Client: The target is a tail specific protease domain-containing protein from an unclassified Brevundimonas, possibly just one domain of it: MAANAGVRDVRLLDPSIGYLRLSAFYAPDQAEPKLRAALLLLQDARGLILDLRQNGGGDADTANLLLSSLIDPKTTSVQSIETRSGLTPQALSTTSLPRFPSDRPVVVLVDRRTGSAAEFLAYSLQHEKRAIVIGSRTGGAAHMIGEPTRLPHSLSITIPNGRPVNHKTGGDWERLGVTPDQNGGDDPLHVARRWIETQDALGQGAR

The starting binder is a nanobody, numbered sequentially rather than by an antibody scheme: QVQLVESGGGLVQPGRSLRLSCAASGYNLYIYPIAWYRQAPGKQRELVASINSVGRTNYADSVKGRFTISRDNGKNTVYLQMNSLKPEDTAVYYCNVRNSDYWGQGTQVTVSS

Co-folded model of the target and the binder:
């Protein structure tokens, strides 16, 4: 477990902004305790920055579990998987992590190395309008890889045997990636912190 | 090109209602907080109501309980429902996108008998 199940940085930034950096999505039995601890530590933050830069993906069930902790608890599915046998809704996890409060803003940081299950998480949060995405366009790896398909003349290609279909967009992030809502520039973390600060600047009363 | 267009203003009698709309093109209104301001003749512009990206609202004391700000992200539009209007609510109403210089042209609300 040298990578701490992908949980690389858990911080409360000034002024009370939660920061969680995930380097990859490990299997749920390894990742769930670490994600639970991180979310408990951050549950009182005024906003959450979920840093997925350089996160190439990993276990889809773990990404699904984290997604479930951030979106409306009444939502049971955000996408379906299209295969040759049809289109089947992909259920969100019924095992819940501590929920980050829905009345607090969330930012996802992404970059060109953000891929696969990390793109699923960013794309879903964006189109559920739970989070904004800050950074640069991601790599665009959405489709599941299956057995190579043989072609004439000893050629072969790999044809994905399943693709996600988002319920809000009717599509996915394949080849085009996740398009950020805002460019991150030279300091995406600073852009994210500033955005979270704007959410309370309009005269919110003291607690 | 970003444009904000306020609409829904008009002349109404005291006690009546109006609903103002702020529609945007070329910009996604849910990303930043949106506020309604108003300016009466001879007075400073004042904050009336705001709504942030997660739906938290704030109101000036003078309108609390009478005005409601809301957002329709599918229509990229923010509304101000103004009930129980008083002559003191007479002003030009503007919408503004937080953290930008984006303002609309304003819409006149006049409350008089």
């Amino acid at each position: 477990m040298a990578a701490n199940a992908g949980v690389r940085d858990v911080r409360l930034l000034d002024p009370s902004i939660g920061y969680l950096r995930l380097s990859a999505f490990y299997a749920p039995d390894q990742a769930e305790p670490k994600l639970r601890a991180a979310l408990l530590l951050l549950q009182d933050a005024r906003g959450l920055i979920l840093d997925l830069r350089q996160n190439g993906g990993g276990d889809a069930d773990t990404a699904n579990l984290l997604l479930s902790s951030l979106i409306d608890p009444k939502t049971t599915s955000v996408q379906s998987i299209e295969t040759r046998s049809g289109l089947t809704p992909q259920a969100l996890s019924t095992t819940s992590l501590p929920r980050f409060p829905s009345d607090r803003p969330v930012v996802v940081l992404v970059d060109r190395r953000t891929g696969s299950a990390a793109e699923f998480l960013a794309y879903s949060l964006q189109h559920e309008k739970r989070a904004i995405v800050i950074g640069s366009r991601t790599g665009g790896a959405a489709h599941m890889i299956g057995e190579p398909t043989r072609l004439p003349h000893s050629l072969s290609i790999t044809i994905p045997n399943g693709r996600p279909v988002n319920h809000k967009t009717g599509g996915d992030w394949e080849r085009l990636g996740v398009t950020p809502d805002q460019n991150g520039g030279d300091d995406p973390l600073h852009v994210a912190r500033r955005w979270i600060e704007t959410q309370d600047a309009l005269g919110q009363g003291a607690r | 090109q970003v444009q904000l267009v306020e609409s829904g203003g008009g002349l109404v009698q005291p006690g009546r209602s109006l609903r103002l709309s702020c529609a945007a093109s070329g910009y996604n209104l849910y990303i930043y907080p949106i506020a309604w301001y108003r300016q009466a003749p001879g007075k400073q512009r004042e904050l009336v109501a705001s709504i942030n990206s997660v739906g938290r609202t704030n109101y000036a004391d003078s309108v609390k309980g009478r005005f409601t700000i809301s957002r329709d992200n599918g229509k990229n539009t923010v509304y101000l429902q103004m009930n129980s209007l008083k002559p003191e609510d007479t002003a030009v109403y503007y919408c503004n996108v937080r953290n930008s210089d984006y303002w609309g042209q304003g819409t006149q609300v006049t409350v008089s008998s």

Where does it sit?

Consultant: On the target's helix from Trp195 to Asp200, the following loop around Leu202, and loops around Asp103, Lys129 and Asp181. Every structure and outcome here is a computed view of the interface, not a laboratory measurement.

Client: What do Asn52Thr in CDR2 and Asn99Arg in CDR3 do together?

Consultant: Binder Asn52 rests against target Gln199 and hydrogen-bonds to its backbone, while Asn99 grazes target Thr198. The pair is predicted to be very harmful. No reliable pose emerges, and neither edit can be blamed alone. The starting design remains the reference, the best so far, on which each mutant is built.

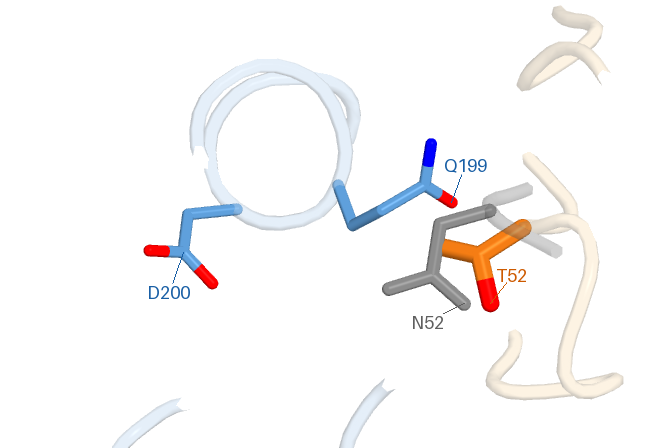
Asn52Thr near target Gln199 and Asp200, with the old side chain gray, the new one orange and target residues blue. Throughout, dashed lines are the polar contacts of just the one model drawn; the description keeps to bonds found in a majority of the models.

Client: And Arg56Trp, in CDR2?

Consultant: Arg56 forms salt bridges with target Asp103 and Asp200, close to the target's like-charged Arg104. Predicted affinity falls sharply. The mutant has no dependable placement, plausibly because a bulky neutral ring cannot replace those charge pairs.

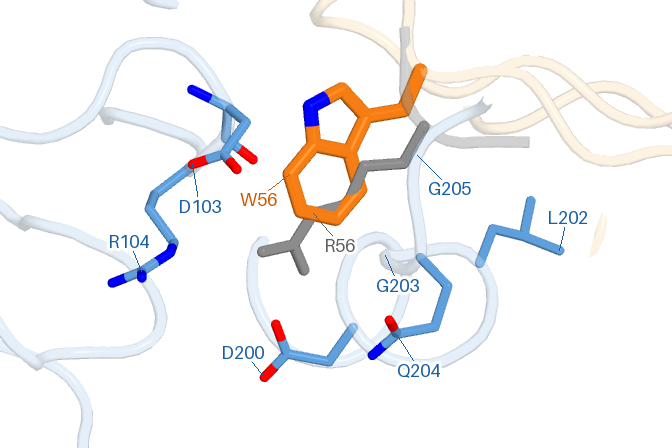
Arg56Trp near target Asp103, Arg104 and Asp200.

Client: What about its neighbor, Thr57Tyr?

Consultant: Thr57 makes no lasting contact with the target. The predicted effect is strongly negative, and the pose becomes uncertain. The contacts don't explain why.

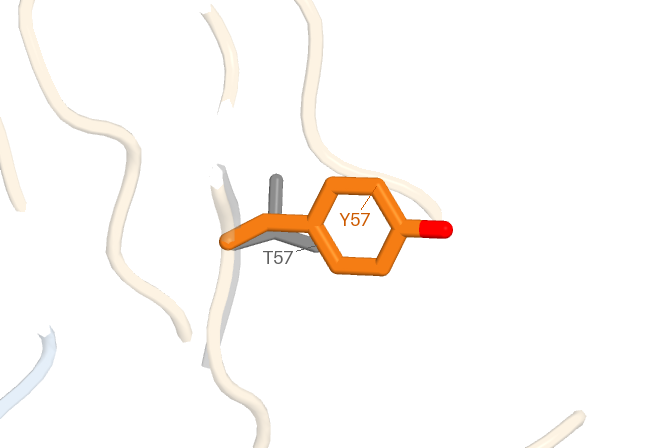
Thr57Tyr, with no target residue near enough to draw.

Client: Pro33Thr in CDR1 with Ser53Gly in CDR2?

Consultant: Pro33 lies against target Thr198, Gln199 and Leu202; Ser53 touches target Trp195 and hydrogen-bonds to Gln199. Together the edits are predicted to impair binding severely, leaving no convincing pose. Both may loosen loops that hold the helix, though their effects can't be separated.

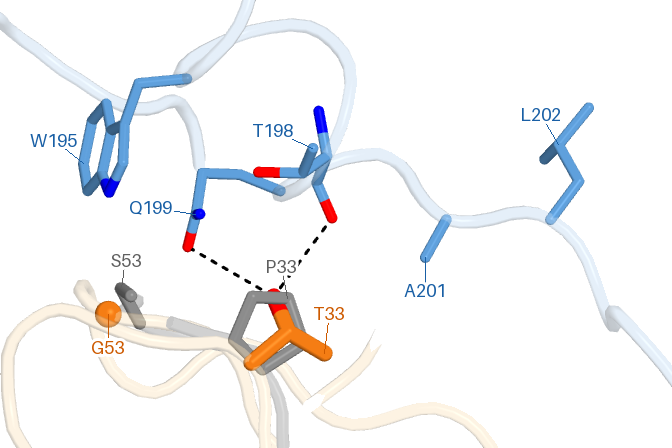
Pro33Thr and Ser53Gly near target Trp195, Thr198, Gln199 and Leu202.

Client: How does Val54Ser fare, in CDR2?

Consultant: Val54 nestles against target Asp103, Arg104 and Pro105. Predicted affinity drops steeply. The binder finds no clear position, which suggests that small, polar serine cannot reproduce valine's fit against this loop.

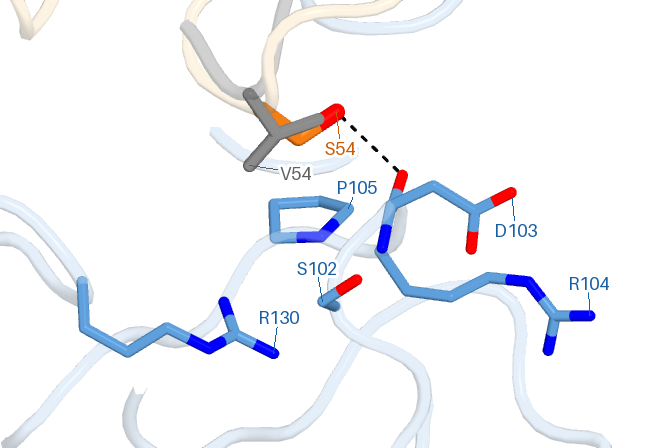
Val54Ser near target Asp103, Arg104 and Pro105.

Client: And Asn58Ser, also in CDR2?

Consultant: Asn58 hydrogen-bonds to the backbone of target Leu202 and Gly203. The edit is predicted to be helpful, and this mutant becomes the reference. Ser58 sits against Leu202, whose backbone now bonds to binder Ser50. Binder Ile31 and Leu47 also reach target Asp181 and Gly203, respectively, so the interface may settle more snugly.

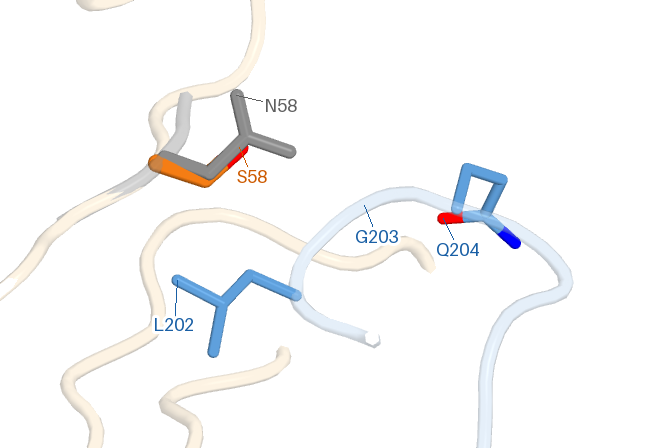
Asn58Ser near target Leu202, Gly203 and Gln204.

Client: What does Asn28Glu do in CDR1?

Consultant: Asn28 has no consistent partner on the target. The edit is predicted to be harmless but brings no gain, so it isn't kept. Glu28 forms a salt bridge with target Lys129, perhaps only repaying the cost of drawing both charges from water.

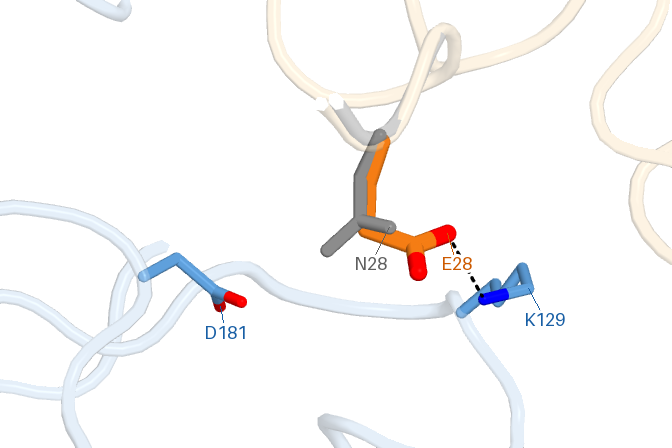
Asn28Glu near target Lys129 and Asp181.

Client: Arg98Lys, in CDR3?

Consultant: In the reference, Arg98 hydrogen-bonds to the backbone of target Leu202 and Ala206 and leans on Ala206. The predicted effect is about neutral, and the reference stands. Lys98 bonds to the backbone of target Gly203 instead, apparently an even trade.

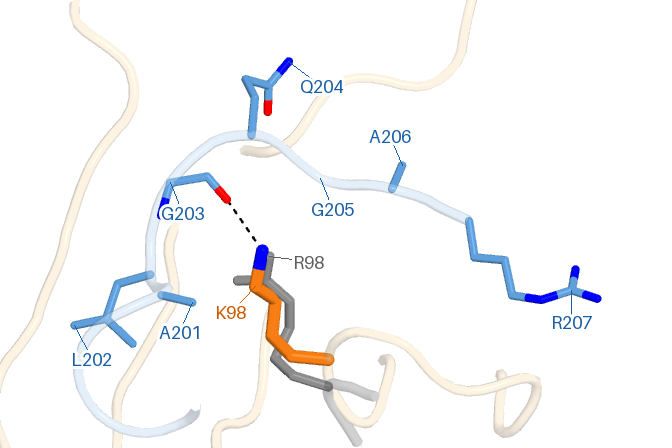
Arg98Lys near target Leu202, Gly203 and Ala206.

Client: What happens with Val54Asp?

Consultant: Val54 touches the target loop from Asp103 to Pro105. This edit is predicted to impair binding. Asp54 keeps no stable contact and the pose shifts: binder Ile31 gains packing against target Trp195, but binder Tyr30 loses its packing against target Lys129, among other changes. Aspartate probably fits poorly, and target Asp103 may repel it.

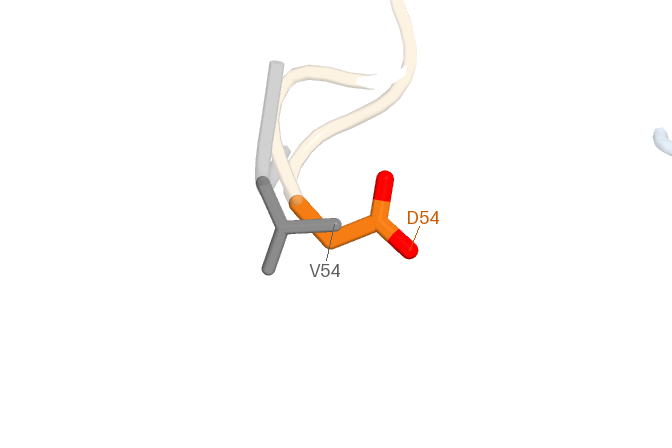
Val54Asp, with the old binder laid onto the new pose and no target residue near enough to draw.

Client: And Val54Ile?

Consultant: This adds one carbon to the valine lying against that same loop. The predicted effect is strongly negative. Ile54 keeps all three partners, but binder Tyr32, Asn73 and Arg98 lose contacts with target Gln182, Lys129 and Leu202, respectively. The extra bulk may nudge the binder, suggesting that size and shape matter as well as hydrophobicity.

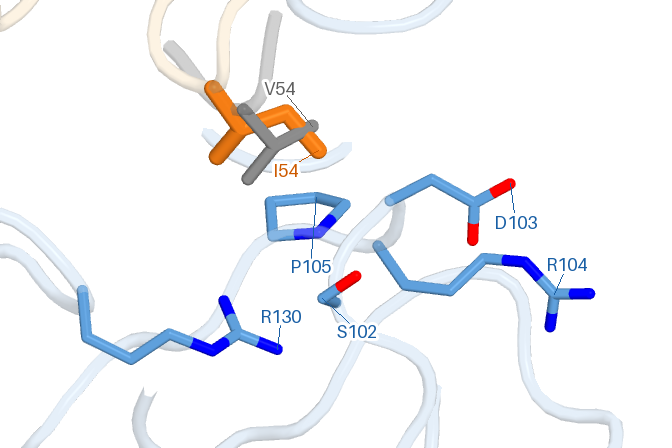
Val54Ile near target Asp103, Arg104 and Pro105.

Client: How about Ser58Tyr with Arg98Lys?

Consultant: Ser58 touches target Leu202, and Arg98 bonds to the target backbone at Leu202 and Ala206. Predicted affinity rises, and both edits enter the reference. Tyr58 covers target Leu202 and Gly203, while Lys98 touches Leu202 and bonds to the backbone of Ala201 and Gly203. Since Arg98Lys alone is neutral, the gain likely comes from the broad ring, possibly in cooperation with lysine.

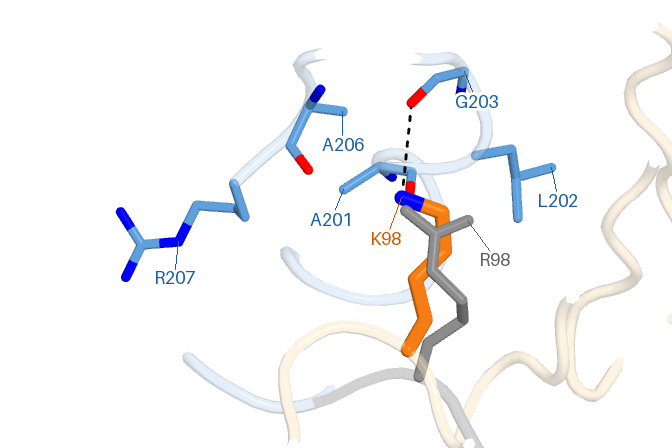
Arg98Lys near target Ala201, Leu202 and Gly203.

Client: Pro33Val with Tyr58Asn?

Consultant: Pro33 meets target Thr198, Gln199 and Leu202, and Tyr58 meets Leu202 and Gly203. Predicted affinity is about unchanged, so the reference stays. Val33 touches only Gln199; Asn58 touches Leu202 and bonds to its backbone. Binder Tyr32 loses contacts, while binder Ser50 gains packing against target Leu202 and binder Asp101 pairs with target Arg207. Gains and losses may cancel.

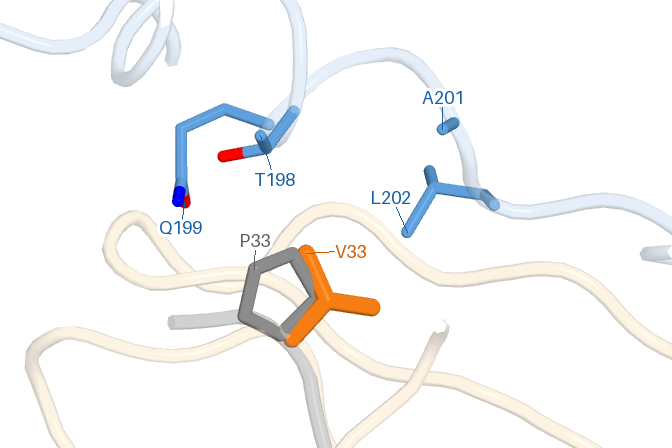
Pro33Val near target Thr198, Gln199 and Leu202.

Client: What does Asn99Tyr do in CDR3?

Consultant: Asn99 now just brushes target Arg207. The edit is predicted to be harmful. Tyr99 lies against target Thr198 and bonds to the Ala201 backbone, and binder Lys98 gains a bond to target Leu202, but binder Leu47 leaves target Gln204. These contacts don't readily explain the decline.

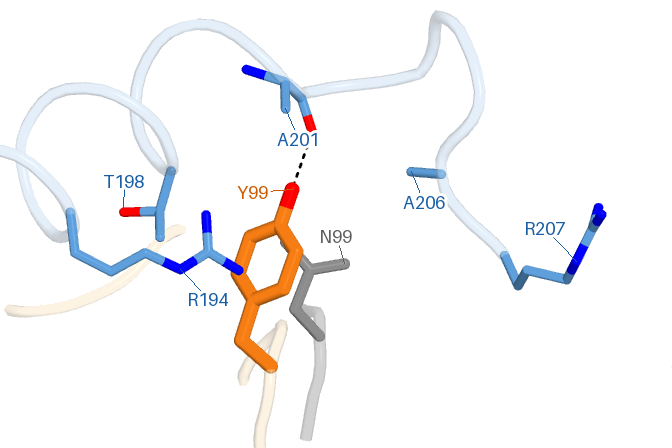
Asn99Tyr near target Thr198, Ala201 and Arg207.

Client: And Pro33Val by itself?

Consultant: Pro33 still rests on target Thr198, Gln199 and Leu202. The edit is predicted to improve binding and joins the reference. Val33 keeps only Gln199, and binder Ser50 gains packing against Leu202. Binder Tyr32 gives up its bond to target Gln182 and its packing against Trp195 and Thr198. Replacing rigid proline may let the binder settle differently, though the contacts alone don't explain the gain. Comparison with the earlier pair suggests that Tyr58Asn cancels this benefit.

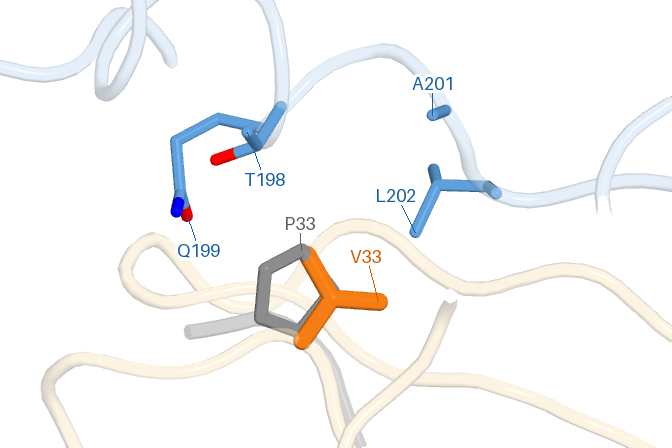
Pro33Val near target Thr198, Gln199 and Leu202.

Client: What about Val54Leu with Tyr58Thr?

Consultant: Val54 contacts target Asp103, Arg104 and Pro105, and Tyr58 spans target Leu202 and Gly203. Predicted affinity falls a long way. Leu54 loses Asp103 and Thr58 loses Gly203. Binder Ser50 and Lys98 stop packing against target Leu202, although binder Arg56 starts. A poorer fit at either edited position could be responsible.

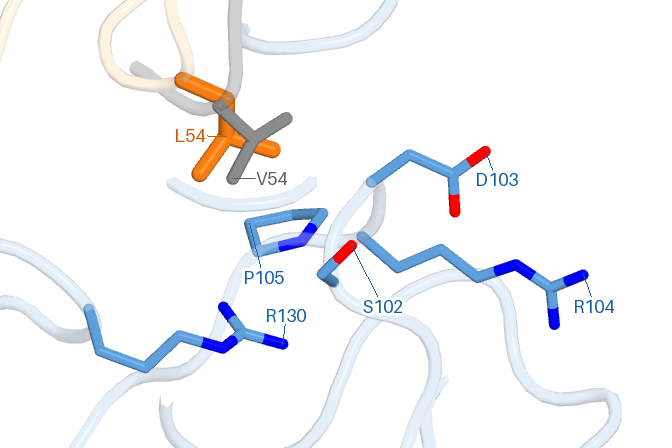
Val54Leu near target Asp103, Arg104 and Pro105.

Client: Which design is best overall?

Consultant: The one carrying Pro33Val, Asn58Tyr and Arg98Lys. Its interface is modelled with confidence, and it is predicted to bind far better than the start: QVQLVESGGGLVQPGRSLRLSCAASGYNLYIYVIAWYRQAPGKQRELVASINSVGRTYYADSVKGRFTISRDNGKNTVYLQMNSLKPEDTAVYYCNVKNSDYWGQGTQVTVSS

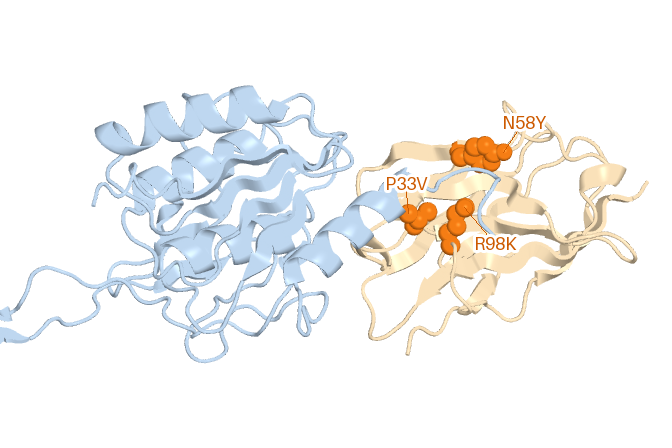
The final complex, with the target pale blue, the binder pale orange and side chains that differ from the start as orange spheres.

Client: So what does this target want from a binder?

Consultant: The predictions favor surrounding target Leu202 and bonding to the nearby backbone, using the binder's aromatic Tyr58, small Ser50 and hydrogen-bond donor Lys98. On the helix, they favor valine at binder position 33, with polar Asn52 and Ser53 retained against target Gln199. Binder Arg56 supplies a positive charge for target Asp200, while binder Tyr30 and Ile31 cover target Ile132.

At binder position 54, the predictions prefer valine to every replacement tried, whether polar, charged or larger. They also argue against bulky rings at binder positions 56, 57 and 99, and against assuming that an added contact raises predicted affinity.